The target was an HTH arsR-type domain-containing protein from Bacteria candidate phyla.

Target sequence: MKCTQKSDLESISNILTIVSQPNRLQIICLLNKGELCVCKITDALDLKQNLISHHLNLLKNIGLLNTRREGKNIFYSLDKATYKIFQKNIKNIFSL

Starting nanobody, numbered sequentially along the chain: EVQLVESGGGLVQAGGSLRLSCVASGIISSNIVMAWYRQPPGNERDWVATILGTSKVYADSVKGRFTVSRDNAKNTLYLQMNSLEPEDTATYYCWDKSRQIWGQGTLVTVSS

Structure prediction before any mutation:
């Protein structure tokens, strides 16, 4: 008997694969405090902006990020709904 | 390249039920985060429900009344809406969060 359903295991595995990269973990950590524009994320991590944009796109494509446009700026934030699903699935796997 | 088409909206009396459908032109696998949003007249889009795999999360205002589901074989996302209230009046949008694609919307009007 498996501890969780196959489709949930596949979806959490996909999220874990993407978030396991240290730069993407650092981006997630920064966004715990609230939304940030690309420029502030770039400044905080001291990486090239095209690399930061690549990481942001990967995180967005698995559903972890929301974007909000304000004028010329794009702000990124953590998607609370996807995060709750991820937390629930992690709790189920680790019996938390 | 993936398009989303909502249907099933209409006029319904308070306390009634509707089932909305969102048909995708491409594959919606269990790894794709799908969501329902709604836009009441004159207001911004509000989040309603999100589904990933079999896991579902709902806005507090719809918990216990609305159910999101998907049929991956039919590339279709559903929203079953029960015990409808006039405050549920809105255009309902299907959202493929992974691909950042919105549907065109389907209007739901709940009369008192």

All structures and binding outcomes were predicted from models of the interface, not measured.

The first design carried K97R in CDR3. The binder's Lys97 had packed against the target's Gly63 and Asp79, formed a salt bridge with Asp79, and hydrogen-bonded to Asn66 and the Leu65 backbone. Computed binding went down sharply, and the starting sequence remained the parent, the basis for further mutation. The variant could not be placed reliably; arginine's bulkier tip may not have fitted this site.

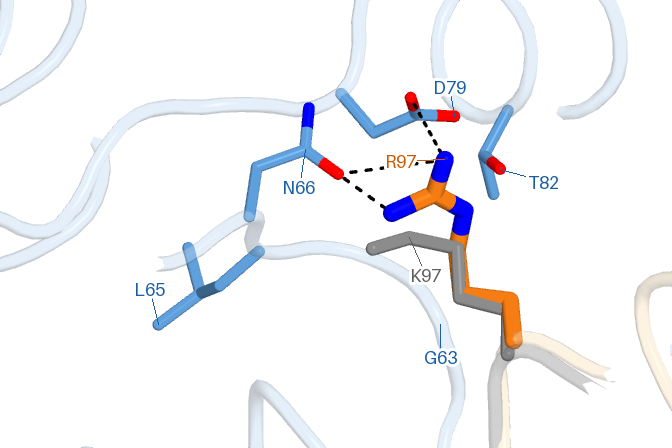
K97R is shown with target Gly63, Leu65, Asn66 and Asp79, the old side chain in gray, the new in orange and target residues in blue. Dashes in these pictures mark polar contacts in a single prediction; the text goes by what most predictions agree on, which may be fewer bonds.

Q100R replaced a CDR3 glutamine that lay against the target's Lys60. Computed binding was essentially unchanged, and Gln100 stayed. Arginine put a positive charge near Lys60, apparently at little cost but with no benefit.

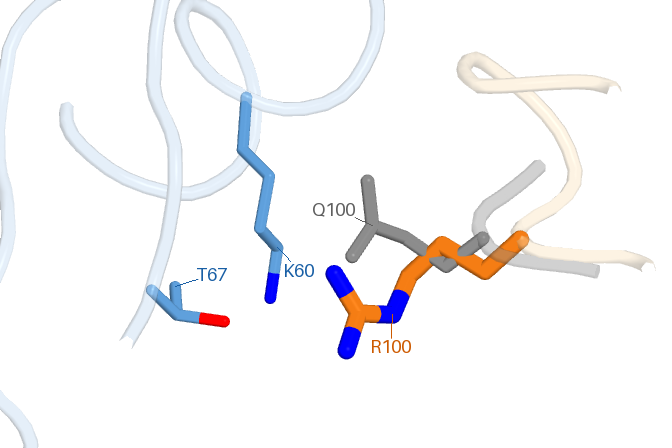
Q100R is shown with target Lys60 and Thr67.

In CDR1, V33H altered a valine that contacted the target's Gly63. The design was a poorer predicted binder and was dropped. Its placement was uncertain, but a larger, polar ring plausibly suited this close approach less well than valine.

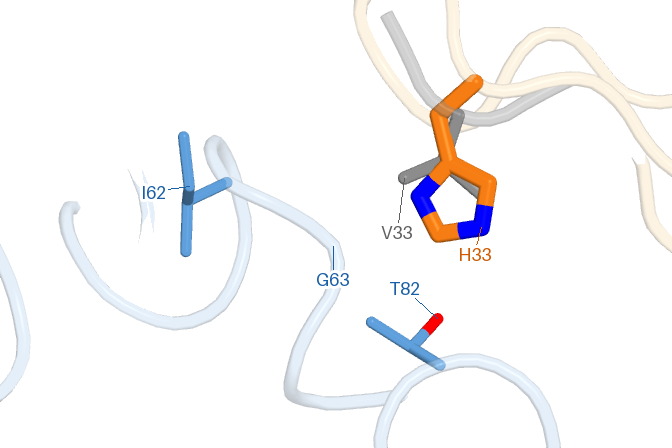
V33H is shown with target Ile62, Gly63 and Thr82.

S30D changed a CDR1 serine that only grazed the target's Ser7 and Ser11. This design was far inferior by the score and was discarded. No dependable binding geometry emerged, though repulsion from the target's nearby Glu10 was a possible cause.

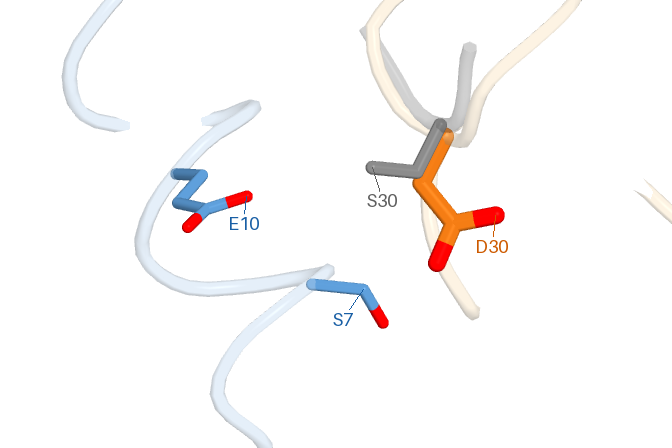
S30D, laid onto the parent's pose, is shown with target Ser7 and Glu10.

The CDR3 mutation S98N replaced a serine hydrogen-bonded to the backbone of the target's Asn61. Computed binding went up, and the design became the parent. Asparagine kept that bond and added packing against Ile62, suggesting that a slightly larger polar residue filled the space better.

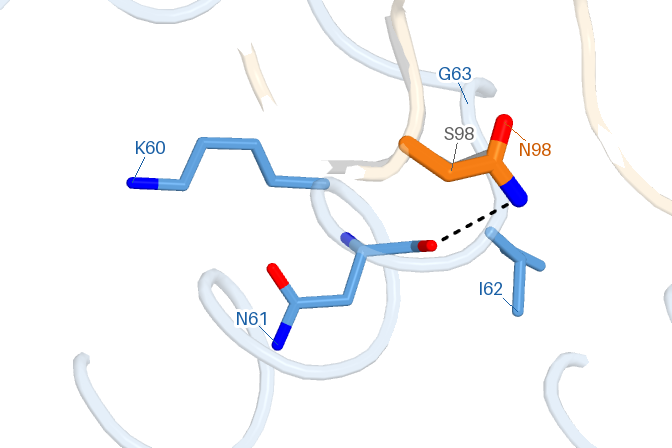
S98N is shown with target Asn61 and Ile62.

S30D was then tested on this parent, where Ser30 rested against the target's Ser7. The result was a much poorer predicted binder, and serine was retained. The model again settled on no clear arrangement, consistent with an acid being unwelcome here in either background.

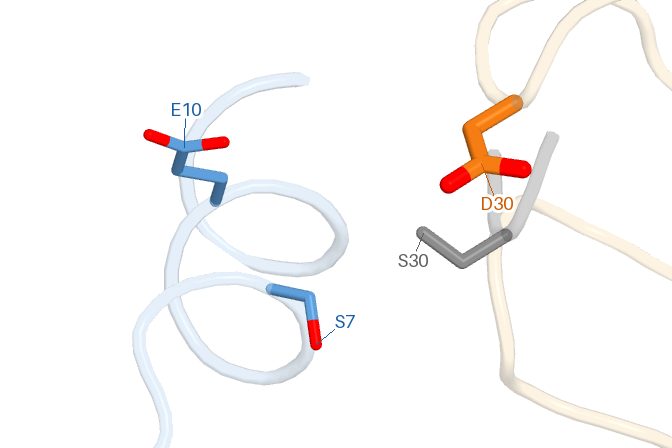
S30D is shown with target Ser7 and Glu10.

In CDR2, S55F replaced a serine that touched the target's Ile85 and hydrogen-bonded to Asn89. Computed binding fell steeply, so the mutation was not kept. The complex could not be modelled with confidence. Phenylalanine cannot make serine's side-chain hydrogen bond, and its ring may have crowded the target helix.

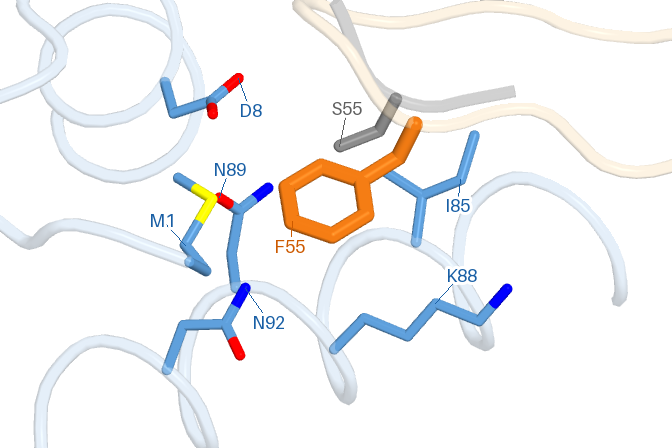
S55F is shown with target Asp8, Ile85, Lys88 and Asn89.

V57E, also in CDR2, changed a valine lying against the target's Lys84 and Ile85. The design was superior by the score and became the parent, now carrying S98N/V57E. Glutamate preserved both contacts, reached Ala81 and formed a salt bridge with Lys88. Its charge probably complemented this lysine-bearing helix while its carbon stem continued to pack.

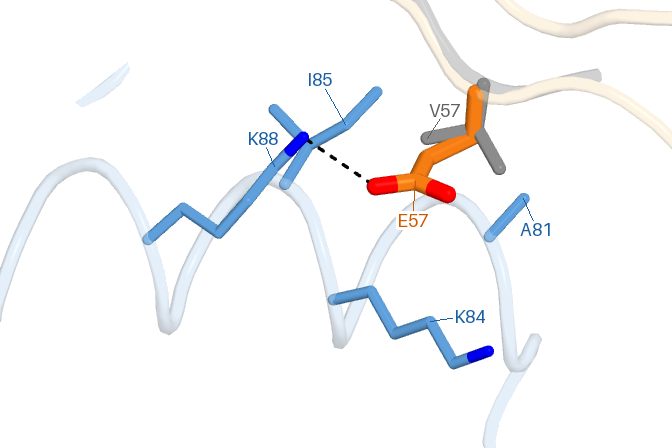
V57E is shown with target Ala81, Lys84, Ile85 and Lys88.

S30N revisited the CDR1 serine beside the target's Ser7. The design was comparable to the parent by the score and was not adopted. Asparagine made the same contact. Because it resembles aspartate in size but is neutral, the earlier losses here probably reflected charge rather than bulk.

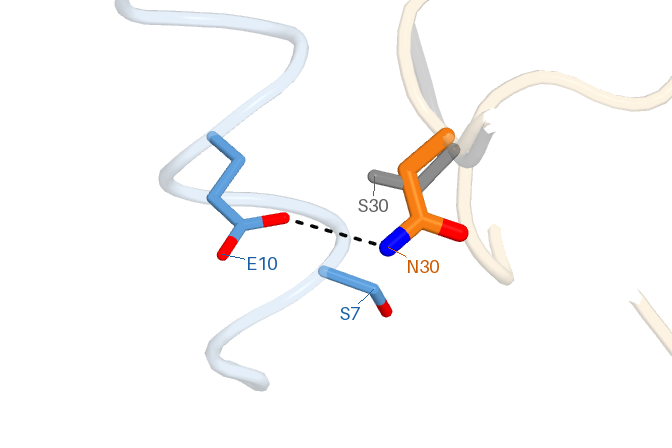
S30N is shown with target Ser7 and Glu10.

G53P substituted a CDR2 glycine in glancing contact with the target's Ser7, Asp8 and Ser11. It gave a far poorer predicted binder and was rejected. No trustworthy placement was obtained. Proline restricts the backbone and may have distorted the turn that presented the binder's Leu52, Thr54 and Ser55.

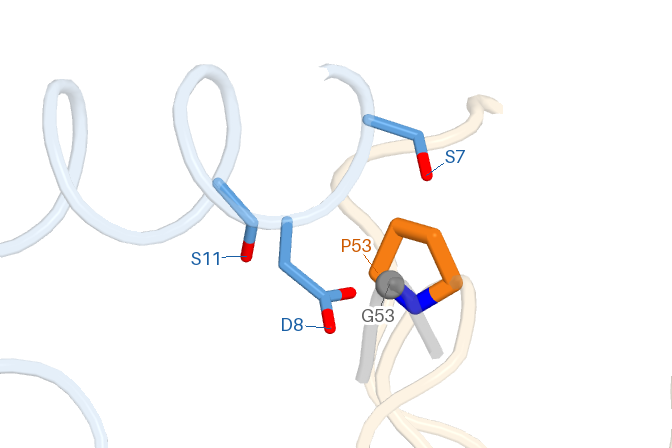
G53P is shown with target Ser7, Asp8 and Ser11.

E57L replaced the CDR2 glutamate that packed against the target's Ala81, Lys84 and Ile85 and paired with Lys88. Computed binding went down markedly, and Glu57 stayed. Leucine retained the packing but lost the salt bridge. Together with the valine comparison, this suggested that the negative charge supplied the advantage.

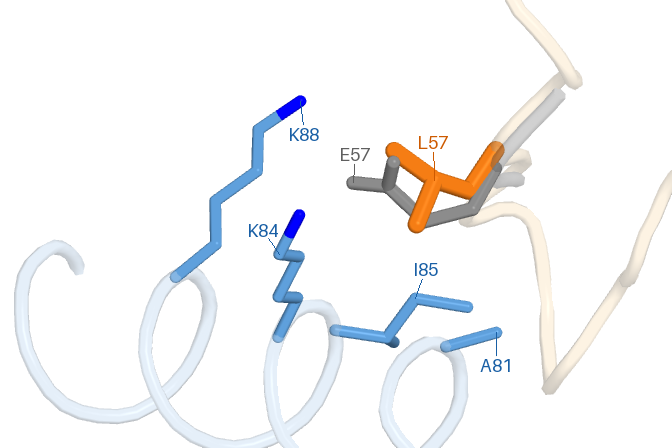
E57L is shown with target Ala81, Lys84, Ile85 and Lys88.

T50I changed a CDR2 threonine in contact with the target's Ala81. By the score, the design was greatly inferior, and it was set aside. Isoleucine still touched Ala81, while the binder's Asn31 lost its packing against the target's Asn14. The extra bulk may have shifted the binder, although these contacts hardly explained so large a loss.

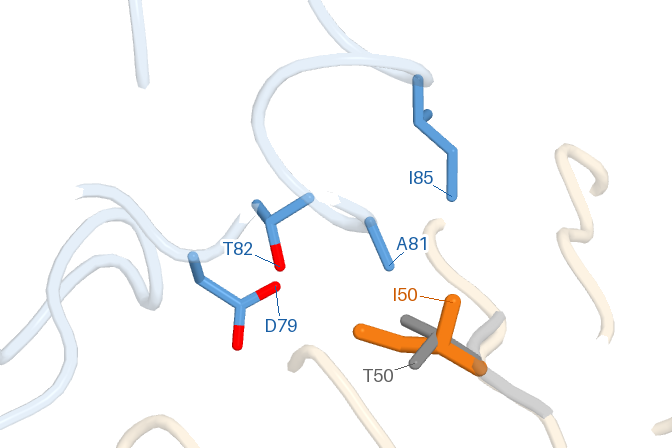
T50I is shown with target Asp79, Ala81, Thr82 and Ile85.

In CDR1, N31S shortened an asparagine that hydrogen-bonded to the backbone of the target's Ser11 and lay against Asn14. Computed binding held about level, and the parent was kept. Serine gave up those interactions but packed against Ser11, and the binder's Thr54 gained packing with the target's Asp8, perhaps in compensation.

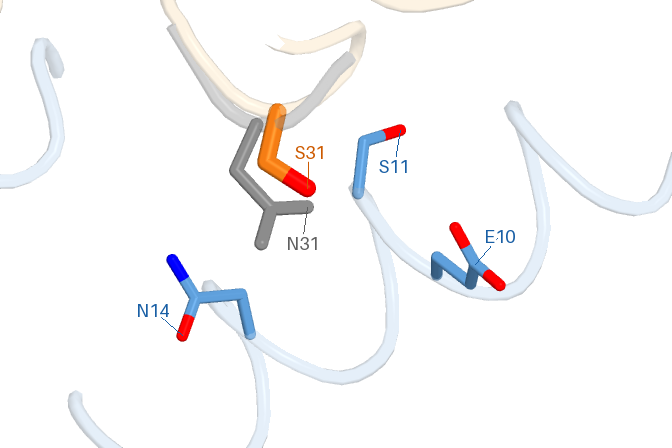
N31S is shown with target Ser11 and Asn14.

K97Q replaced the CDR3 lysine that contacted the target's Gly63, hydrogen-bonded to Leu65 and Asn66, and formed a salt bridge with Asp79. This design was a better predicted binder and became the parent. Glutamine lost the salt bridge but kept the packing and hydrogen bonds, adding a bond to the Gly63 backbone. Given the arginine result, the site appeared to value well-fitted hydrogen bonding over positive charge.

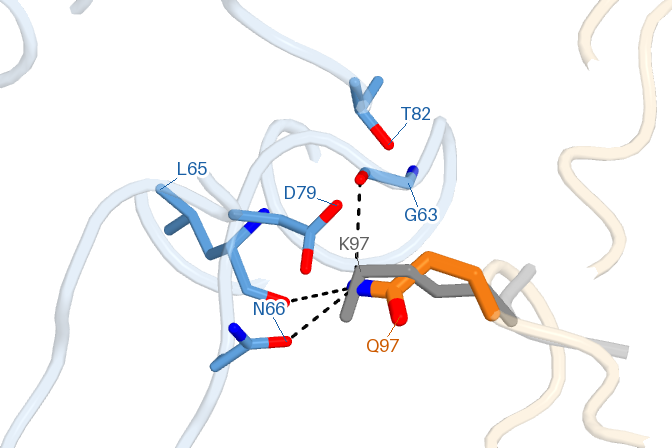
K97Q is shown with target Gly63, Leu65, Asn66 and Asp79.

L52I altered a CDR2 leucine that packed against the target's Ser11 and Ile85. Computed binding went down, and leucine was retained. Isoleucine touched Thr82 and Ile85 but no longer Ser11, so its different branching probably prevented it from bridging the two target helices.

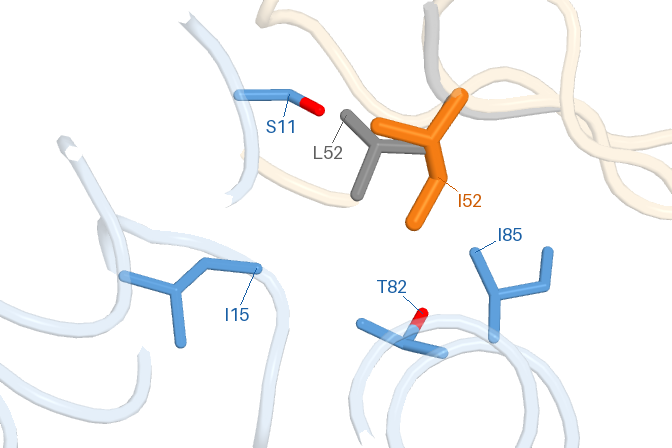
L52I is shown with target Ser11, Thr82 and Ile85.

N98Q lengthened the CDR3 asparagine that hydrogen-bonded to the target's Asn61 backbone and packed against Asn61 and Ile62. The design was inferior by the score and was not carried forward. Glutamine made the same contacts, and the binder's Asn31 gained a hydrogen bond to the target's Ser11. The contacts therefore did not explain the decline; the longer, more flexible side chain may have fitted less comfortably.

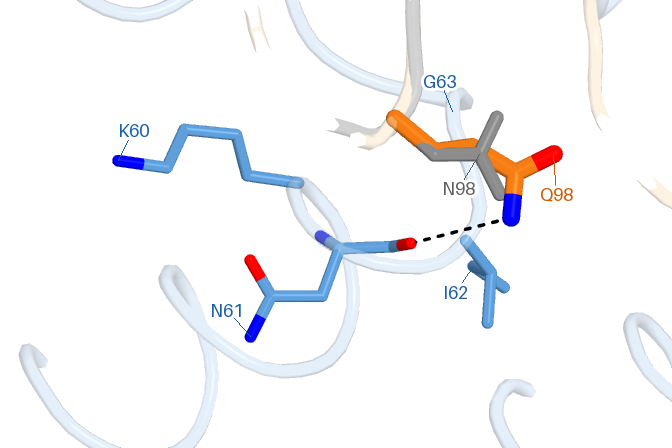
N98Q is shown with target Asn61 and Ile62.

T54H changed a CDR2 threonine that hydrogen-bonded to the target's Asp8 through both side chain and backbone. It was an equally good predicted binder, within a small margin, and the parent stood. Histidine kept the backbone bond, traded the other for bonds to Gln5 and Ser7, and packed against Gln5. The binder's Ser30 and Asn31 also gained hydrogen bonds to the target's Ser11, as did Ser55 to Asp8. These additional bonds apparently brought no net benefit.

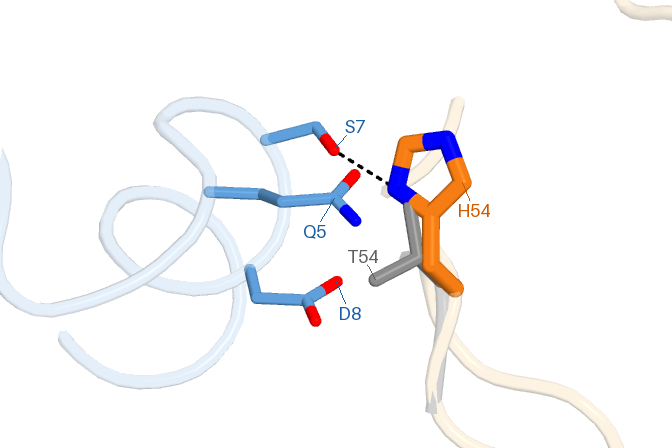
T54H is shown with target Gln5, Ser7 and Asp8.

The best design overall carried V57E/K97Q/S98N. It was a far better predicted binder than the starting nanobody, and its interface was modelled with confidence.

Final sequence: EVQLVESGGGLVQAGGSLRLSCVASGIISSNIVMAWYRQPPGNERDWVATILGTSKEYADSVKGRFTVSRDNAKNTLYLQMNSLEPEDTATYYCWDQNRQIWGQGTLVTVSS

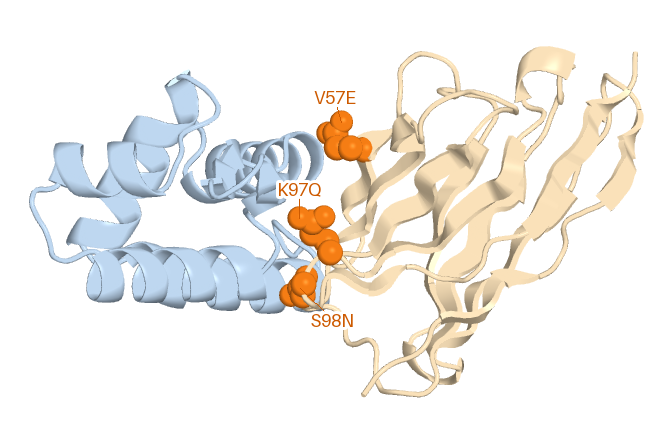
The final complex is shown with the target in pale blue, the binder in pale orange and the side chains that differ from the start as orange spheres.

Against this target, the predictions favored an acidic residue at binder position 57, where glutamate in the final model paired with both Lys84 and Lys88 of the target. In CDR3 they favored neutral amides of the right length: Gln97 for the target's Gly63, Leu65 and Asn66, and Asn98 for its Asn61 and Ile62. Packing came from the binder's Leu52 between the target's Ser11 and Ile85, Val33 against Thr82, and Thr50 and framework Trp47 against Ala81. A small polar Ser55 supplied a hydrogen bond to the target's Asn89, and Thr54 engaged its Asp8.

Binder positions 30, 31, 54 and 100 each tolerated a polar alternative without predicted gain. The predictions disfavored an acid at 30, proline in place of Gly53, bulkier side chains at 33, 50 and 55, isoleucine at 52, a hydrophobic residue at 57, arginine at 97 and glutamine at 98.